# Mutating a helical minibinder against a SnoaL-like protein

The target is a SnoaL-like protein from Roseibium, possibly a single domain of it. The site is a face of β-strands with an adjoining loop, covered by the first two helices of a 79-residue minibinder.

Target sequence: MNPPGKQITNGFNGRLEKRFQAFFYDWMFGDEMSPEQVLETYFDPGFTAVIDWHSLSRAEFGSRIKRMRQEAVVQNQVFHQMMEDGDRLFSMHELSGVSLASGKPFETFAIAYFEFNDNRLLRGYLNSVTKGDARDRDIASQH

Starting binder: MTRQERIARLFMRLLREVIAEYREELRSPDVSREEREELRESLDVLFETRRFLRRQFPDVFAGEEDEDEEEEREYRRDR

Folding the sequences together gives this model.
């Protein structure tokens, strides 16, 4: 078992900011939570995402959560900027680690906007870019 | 330039590239009405995120407000 990865929150301590950080921690580093448990804990039953202007269902997004665990060992995660306003959250974050497909390092830089229903994610808008081996361009975000 | 400044510029480049891609896609006759609505919603979010990023790193993006704001005015005029 690999040692737990490192999350750097940079002091973003708002209610939604902490909730999103907890989701990312349990997703990337919490190996005792299944992808289904992550979805149930952090996502509204009606969750949808928009990635590259295409809608994804909750189930489709859940498959991406599962695939990320299967294809990468995430070693570091950094929240560079976050802001919340009511039930809205903006995040600019980075994750890095090693691809299991290529054996090579990767770095993913992401912008994310989420709307929450209480403490659960309801709707997300996500874009990212990944740097590293050419085989890994879509490791975190591309469809 | 610091690491934080390099990262801010990477995020801004990503935002601008995605905004340009979505605006180009809105010009396509092949995009459905529903897809146009999703593109417009996404662009609204992306413009707001770009404004947020400029405000968080004002020294890095000094002097870039006018061009970004003109793009946003053009978009609002056309939608």
């Amino acid at each position: 078992m690999n040692p737990p990865g490192k999350q750097i929150t940079n002091g973003f301590n708002g209610r939604l900011e902490k909730r999103f950080q907890a989701f990312f921690y349990d997703w990337m580093f919490g190996d005792e939570m299944s992808p289904e448990q992550v979805l149930e804990t952090y996502f509204d039953p009606g969750f949808t995402a928009v990635i590259d202007w295409h809608s994804l269902s909750r189930a489709e997004f859940g498959s991406r959560i599962k695939r990320m665990r299967q294809e990468a060992v995430v070693q570091n995660q950094v929240f560079h900027q976050m802001m919340e306003d009511g039930d809205r959250l903006f995040s600019m974050h980075e994750l890095s680690g090693v691809s299991l497909a290529s054996g090579k390092p990767f770095e993913t830089f992401a912008i994310a906007y989420f709307e929450f229903n209480d403490n659960r994610l309801l709707r997300g808008y996500l874009n990212s870019v990944t740097k590293g081996d050419a085989r890994d361009r879509d490791i975190a975000s591309q469809h | 330039m610091t690491r934080q400044e390099r990262i801010a510029r990477l995020f801004m480049r990503l935002l601008r590239e995605v905004i340009a891609e979505y605006r180009e896609e809105l010009r396509s006759p092949d995009v459905s009405r529903e897809e146009r609505e999703e593109l417009r919603e996404s662009l609204d979010v992306l413009f707001e995120t770009r404004r947020f990023l400029r405000r968080q790193f004002p020294d890095v993006f000094a002097g870039e407000e006018d061009e970004d704001e003109e793009e946003e005015r053009e978009y609002r005029r056309d939608r």

All structures and binding outcomes here are computational predictions, not measurements. A script chooses the mutations, all in the binder, and applies them to the parent, meaning the best design so far.

## Design 1: positions 18, 22, 35 and 48

Valine 18 to leucine and tyrosine 22 to phenylalanine in helix 1 join glutamate 35 to threonine and glutamate 48 to lysine in helix 2. The calculation strongly disfavors the set and finds no reliable pose.

In the parent, binder Val18 touches target Asn127, and Glu35 touches target Trp53. Binder Tyr22 hydrogen-bonds to the target's Asn127 and Trp53 backbone, which phenylalanine cannot do. Lysine replaces the Glu48 salt bridge to target Arg88 with possible repulsion. Either loss could matter, and the starting binder remains the parent.

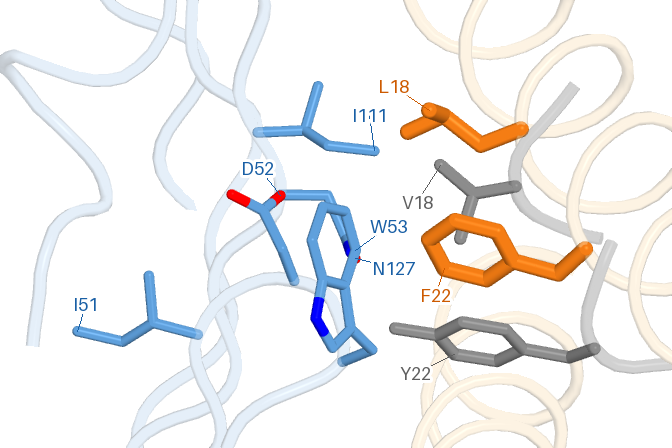
Tyrosine 22 to phenylalanine and valine 18 to leucine near target Trp53 and Asn127, with old side chains gray, new ones orange and target residues blue. In every panel, a dashed line is a polar contact in that particular model; the text follows the consensus of the predictions, so the two can differ.

## Design 2: positions 42 and 48

Serine 42 to methionine and glutamate 48 to isoleucine, both in helix 2, are expected to reduce affinity.

Binder Ser42 only grazes target Val50, Trp53 and Tyr125, and methionine may need more room than is available. Isoleucine cannot pair with the charge of target Arg88. The placement becomes uncertain, and the pair is dropped.

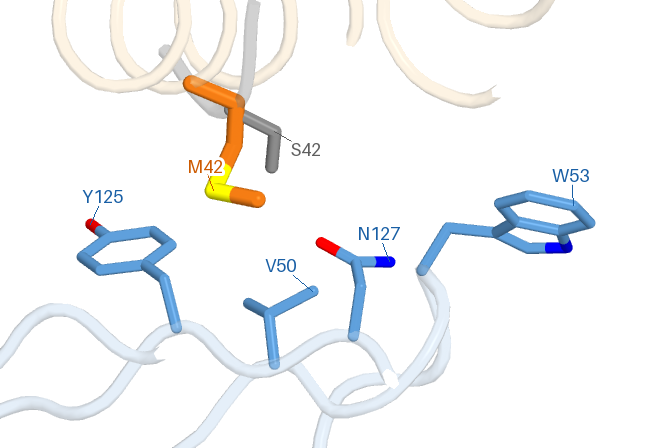
Serine 42 to methionine among target Val50, Trp53, Tyr125 and Asn127.

## Design 3: positions 17 and 25

With glutamate 17 to aspartate and glutamate 25 to arginine in helix 1, the modelled interaction gets stronger.

Binder position 17 has no steady target contact in either form, while position 25 rests against target Trp53 before and after. Arginine can interact favorably with an aromatic ring, but the unchanged contacts do not establish the cause. This design becomes the parent.

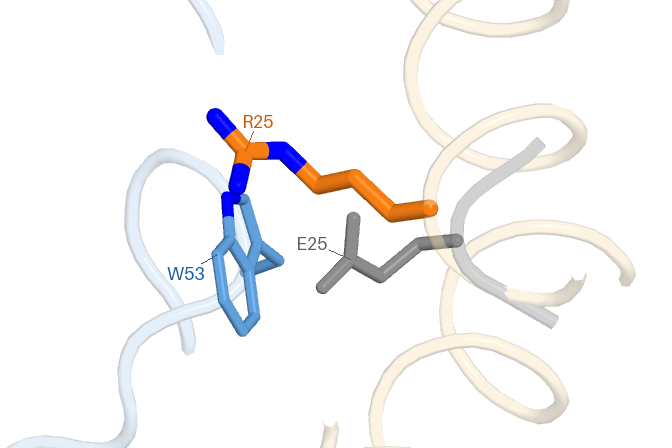
Glutamate 25 to arginine beside target Trp53.

## Design 4: positions 3 and 56

Arginine 3 to tyrosine in helix 1, together with glutamine 56 to leucine in helix 2, is expected to reduce affinity sharply.

Binder Arg3 has no lasting partner on the target. Binder Gln56 lies against target Gln81, a polar neighbor that may suit an amide better than a hydrocarbon. No trustworthy pose is available to check this, and design 3 stays the parent.

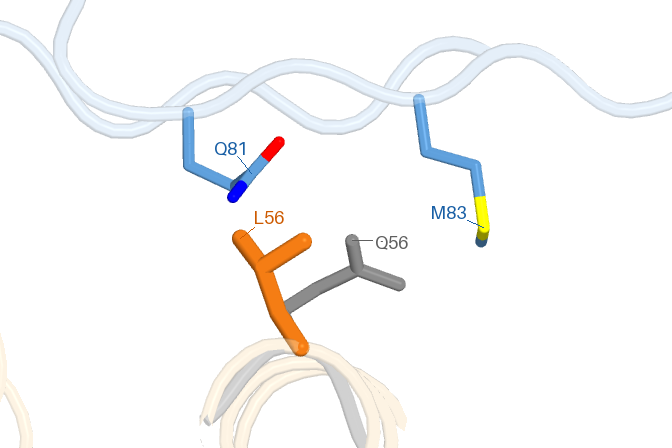
Glutamine 56 to leucine near target Gln81 and Met83, with the variant laid onto the parent's pose.

## Design 5: positions 35, 38, 52 and 53

Helix 2 receives glutamate 35 to serine, glutamate 38 to arginine, phenylalanine 52 to asparagine and leucine 53 to phenylalanine. The modelled interaction gets much weaker.

In the parent, binder Glu35 touches target Trp53, and Glu38 hydrogen-bonds to target Ser55 and pairs with target Arg123, a charge that arginine would repel. Binder Phe52 covers target Gln81, Met83, Phe90 and Met92, with Leu53 also reaching that last methionine. Asparagine offers this largely nonpolar patch little. The model no longer docks convincingly, and nothing is kept.

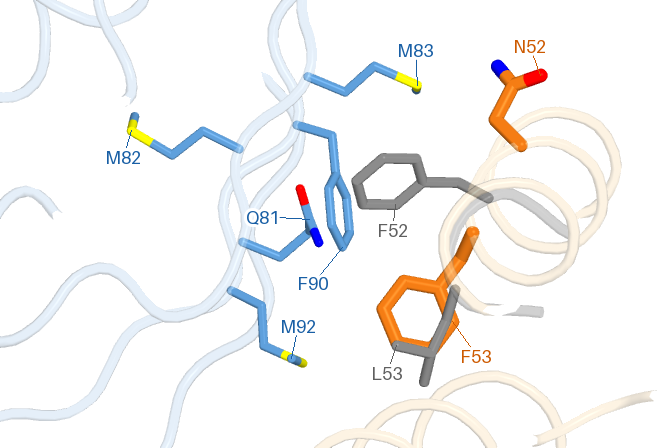
Phenylalanine 52 to asparagine and leucine 53 to phenylalanine near target Met83, Phe90 and Met92.

## Design 6: positions 22 and 46

Tyrosine 22 to leucine in helix 1 and leucine 46 to asparagine in helix 2 are heavily disfavored by the calculation.

Leucine lacks both the ring that binder Tyr22 sets against target Asp52 and Trp53 and its hydrogen-bonding hydroxyl. Binder Leu46 just brushes target Ile111 and Asn127, though asparagine there could unsettle the helix. The binding mode is unresolved, and the parent stands.

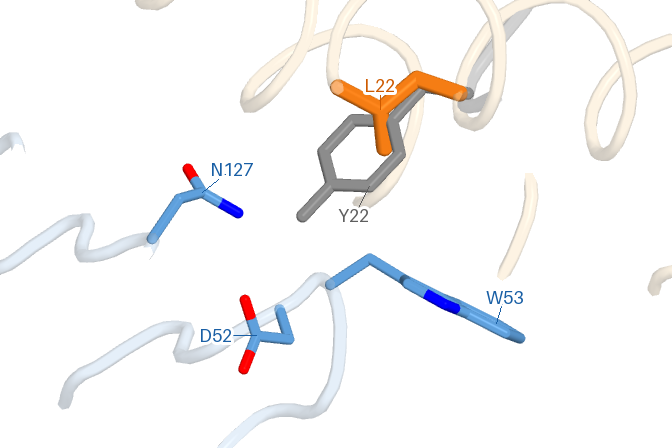
Tyrosine 22 to leucine near target Asp52, Trp53 and Asn127, with the variant overlaid on the parent's pose.

## Design 7: positions 25 and 38

For arginine 25 to valine in helix 1 with glutamate 38 to tyrosine in helix 2, predicted affinity falls steeply.

Valine may be too short to reach target Trp53 as binder Arg25 does. Tyrosine removes the charge that binder Glu38 offers target Arg123 and may disturb its hydrogen bond to target Ser55. No dependable complex emerges, so design 3 continues as parent.

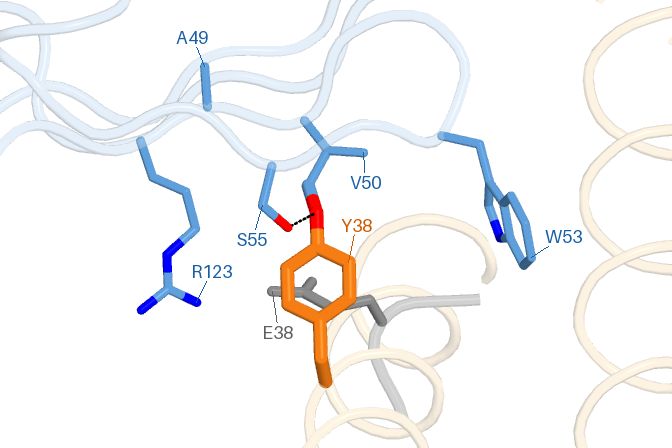
Glutamate 38 to tyrosine near target Trp53, Ser55 and Arg123.

## Design 8: positions 10, 11, 35 and 78

This design combines leucine 10 to phenylalanine and phenylalanine 11 to tyrosine in helix 1, glutamate 35 to glycine in helix 2, and aspartate 78 to glutamate in helix 3. It is strongly favored by the calculation.

Binder Phe10 keeps the leucine's contact with target Phe109 and extends to target Lys131. Binder Tyr11 stays among target His80, Met92, Phe109 and Ile111, and adds a hydrogen bond to the target's His93 backbone. Broader aromatic contact and a polar anchor plausibly help, although neither is tested alone.

Binder Gly35 gives up the contact with target Trp53, and position 78 remains without a steady partner. Elsewhere, binder Thr49 loses touch with target Phe90, and Glu48 nears the like charge of target Asp85. All four mutations pass into the new parent.

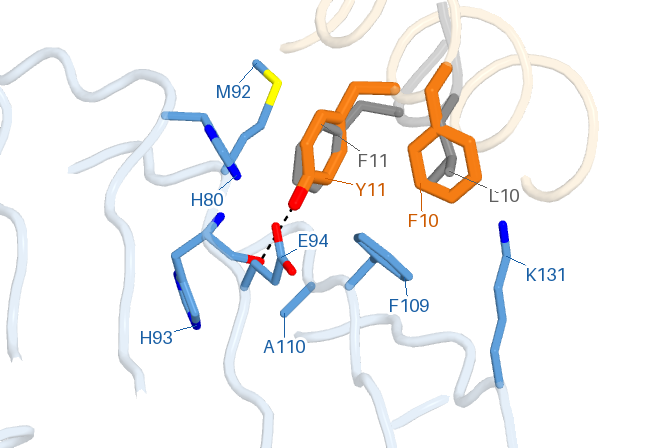
Phenylalanine 11 to tyrosine and leucine 10 to phenylalanine near target His80, His93, Phe109 and Lys131.

## Design 9: positions 39 and 56

Leucine 39 to alanine and glutamine 56 to valine, both in helix 2, make the modelled interaction far weaker.

Binder Leu39 leans on target Trp53, and alanine would supply much less nonpolar surface. Binder Gln56 now only skims target Gln81, but β-branched valine is a poorer helix former. The pose is too uncertain to separate these effects, and both mutations are discarded.

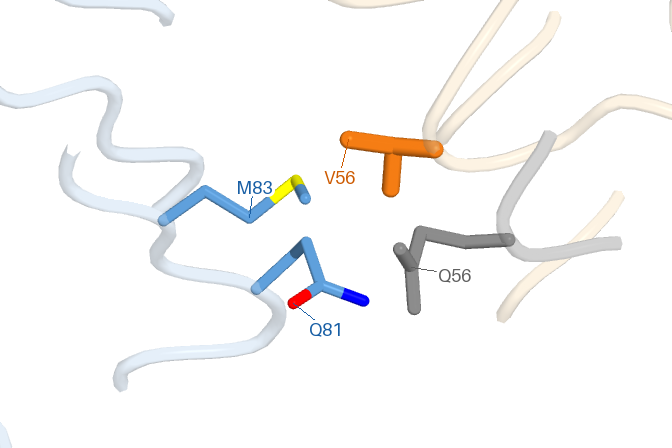
Glutamine 56 to valine near target Gln81 and Met83.

## Design 10: positions 10 and 38

Phenylalanine 10 to leucine, a reversion in helix 1, comes with glutamate 38 to arginine in helix 2. The pair is expected to reduce affinity greatly.

Binder Leu10 still meets target Phe109 but no longer reaches target Lys131. Binder Arg38 touches target Ser55 without the glutamate's hydrogen bond, and nearby Glu41 loses its hydrogen bond and packing with target Tyr125. Renewed contact of binder Thr49 and Phe52 with target Phe90 apparently cannot compensate. Design 8 remains the parent.

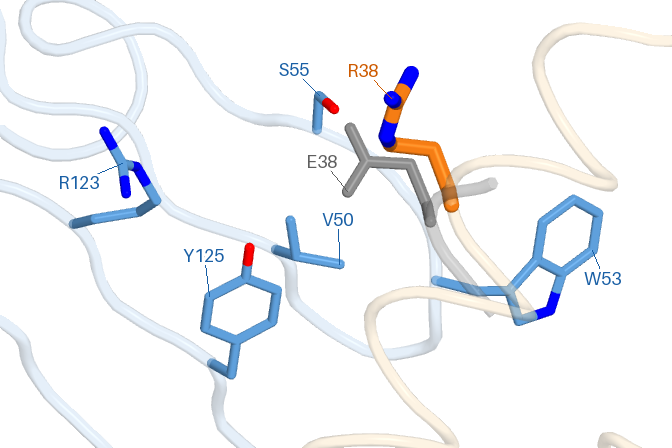
Glutamate 38 to arginine near target Ser55, Arg123 and Tyr125.

## Design 11: positions 10 and 25

The calculation strongly disfavors phenylalanine 10 to aspartate with arginine 25 to tyrosine, both in helix 1.

Aspartate would put a small charged group where binder Phe10 meets target Phe109, probably a poor exchange even with target Lys131 close by. Tyrosine removes the flexible cation that binder Arg25 holds beside target Trp53. There is no credible pose, and the parent is retained.

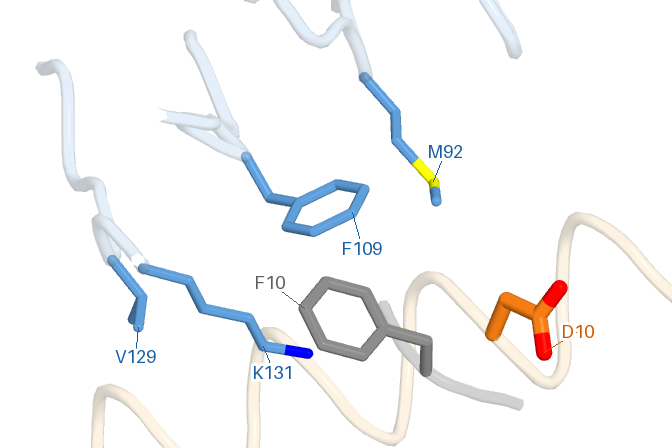
Phenylalanine 10 to aspartate near target Phe109, Val129 and Lys131.

## Design 12: positions 38 and 52

With glutamate 38 to phenylalanine and phenylalanine 52 to lysine in helix 2, a large drop in affinity is predicted.

Phenylalanine cannot reproduce the hydrogen bond from binder Glu38 to target Ser55. Lysine would bring a charge to where binder Phe52 covers target Gln81, Met82, Met83 and Met92. Both look like chemical mismatches, though the binder cannot be placed with confidence. Neither is carried forward.

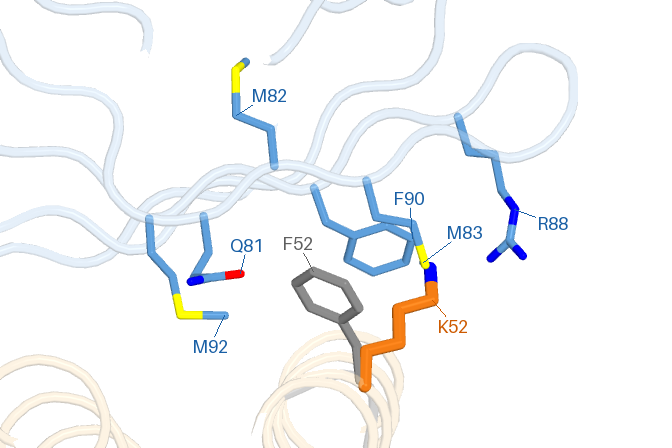
Phenylalanine 52 to lysine near target Met83, Phe90 and Met92, with the variant superposed on the parent's pose.

## Design 13: positions 7 and 18

Isoleucine 7 to glutamate and valine 18 to isoleucine, both in helix 1, are expected to enhance affinity.

Binder position 7 still touches target His80, and position 18 still touches target Asn127. Elsewhere, binder Tyr11 gains a hydrogen bond to target His80, while Thr49 and Phe52 settle against target Phe90, with Phe52 leaving target Gln81 and Met92. The gain may come from this adjusted fit, which cannot be assigned to either mutation. This design is the new parent.

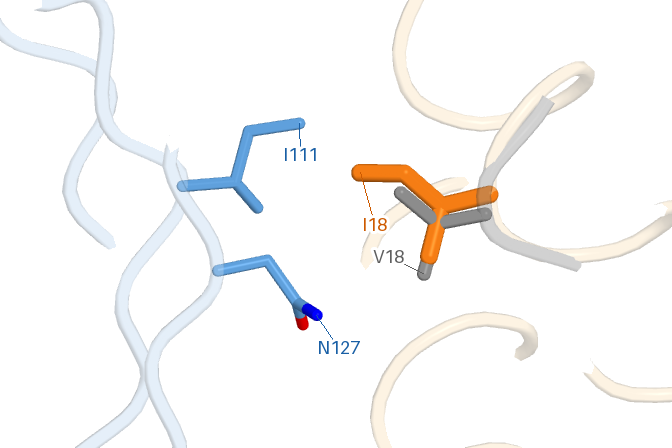
Valine 18 to isoleucine beside target Ile111 and Asn127.

## Design 14: positions 22 and 53

After tyrosine 22 to phenylalanine in helix 1 and leucine 53 to methionine in helix 2, the modelled interaction is much weaker.

Methionine is a modest change for binder Leu53, which sits against target Met92. Phenylalanine again deletes the hydroxyl linking binder Tyr22 to the target's Asn127 and Trp53 backbone, making it the likelier cause, though this is unproven. The pose becomes unreliable, and design 13 is kept.

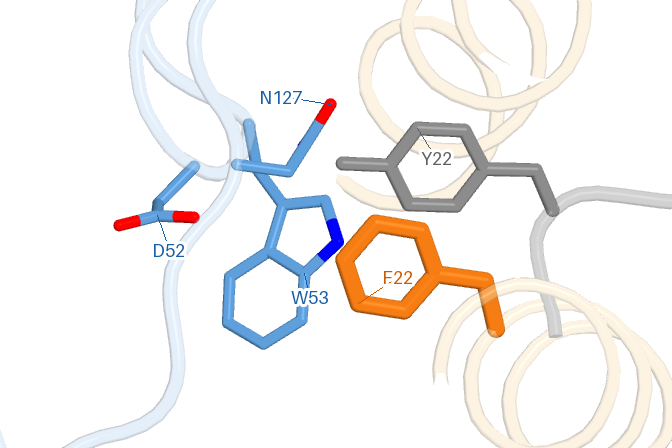
Tyrosine 22 to phenylalanine near target Asp52, Trp53 and Asn127.

## Design 15: positions 18 and 42

Isoleucine 18 to valine in helix 1 and serine 42 to tyrosine in helix 2 are disfavored by a wide computed margin.

Valine touches target Asn127 in earlier parents, so suspicion falls more on the tyrosine. Like methionine, it may crowd the space between binder Ser42 and target Val50, Trp53 and Tyr125. No well-defined complex results, and the parent is unchanged.

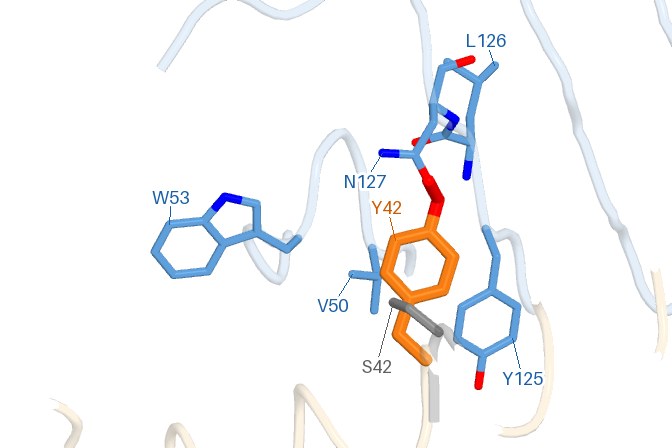
Serine 42 to tyrosine among target Val50, Trp53, Tyr125 and Asn127.

## Design 16: positions 48 and 53

Glutamate 48 to glutamine and leucine 53 to tyrosine, both in helix 2, are expected to reduce affinity.

Binder Gln48 stays against target Phe90 but trades the salt bridge to target Arg88 for a hydrogen bond. Binder Tyr53 spreads from target Met92 to Gln81 and Met83. Meanwhile, binder Tyr11 loses contact with target Ile111, and Glu7 takes over the hydrogen bond to target His80. The lost charge pair or the shifted fit may outweigh the added coverage, and the pair is not adopted.

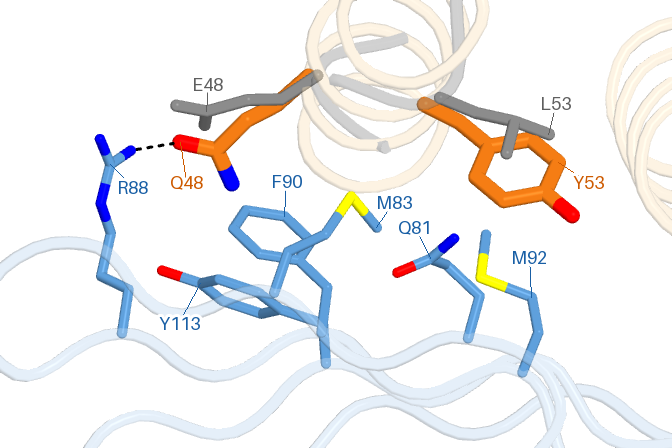
Glutamate 48 to glutamine and leucine 53 to tyrosine near target Met83, Arg88, Phe90 and Met92.

## The resulting binder

Design 13 is the best overall, carrying the mutations from designs 3, 8 and 13. The calculation favors it far above the start and models its interface with confidence.

Final binder: MTRQEREARFYMRLLRDIIAEYRERLRSPDVSREGREELRESLDVLFETRRFLRRQFPDVFAGEEDEDEEEEREYRRER

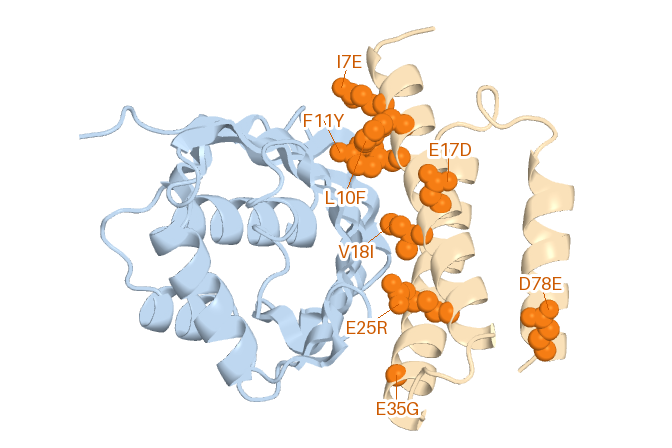
The whole final complex, with the target pale blue, the binder pale orange and side chains that differ from the start as orange spheres.

## What the predictions favor at this site

Because mutations always come in groups, these preferences are inferences. On helix 1, the predictions favor aromatics at binder positions 10 and 11: phenylalanine against target Phe109, and tyrosine hydrogen-bonded to the target's His80 and His93 backbone. Binder Leu14 and Leu15 cover target Ile111, with Glu7 beside target His80 and Ile18 beside target Asn127. Binder position 22 appears to need tyrosine's ring and hydroxyl, and Arg25 and Leu39 join it around target Trp53.

On helix 2, they favor glutamates at binder positions 38, 41 and 48, facing target Ser55, Arg123 with Tyr125, and Arg88, respectively. Nonpolar Val45, Phe52 and Leu53 of the binder cover the target's Tyr113, Met83, Phe90 and Met92, while binder position 35 can do without a side chain.

The predictions argue against removing the binder's Tyr22 hydroxyl, neutralizing or reversing the charge at 38 or 48, adding bulk at 42, and placing charged or small polar side chains at 10 or 52.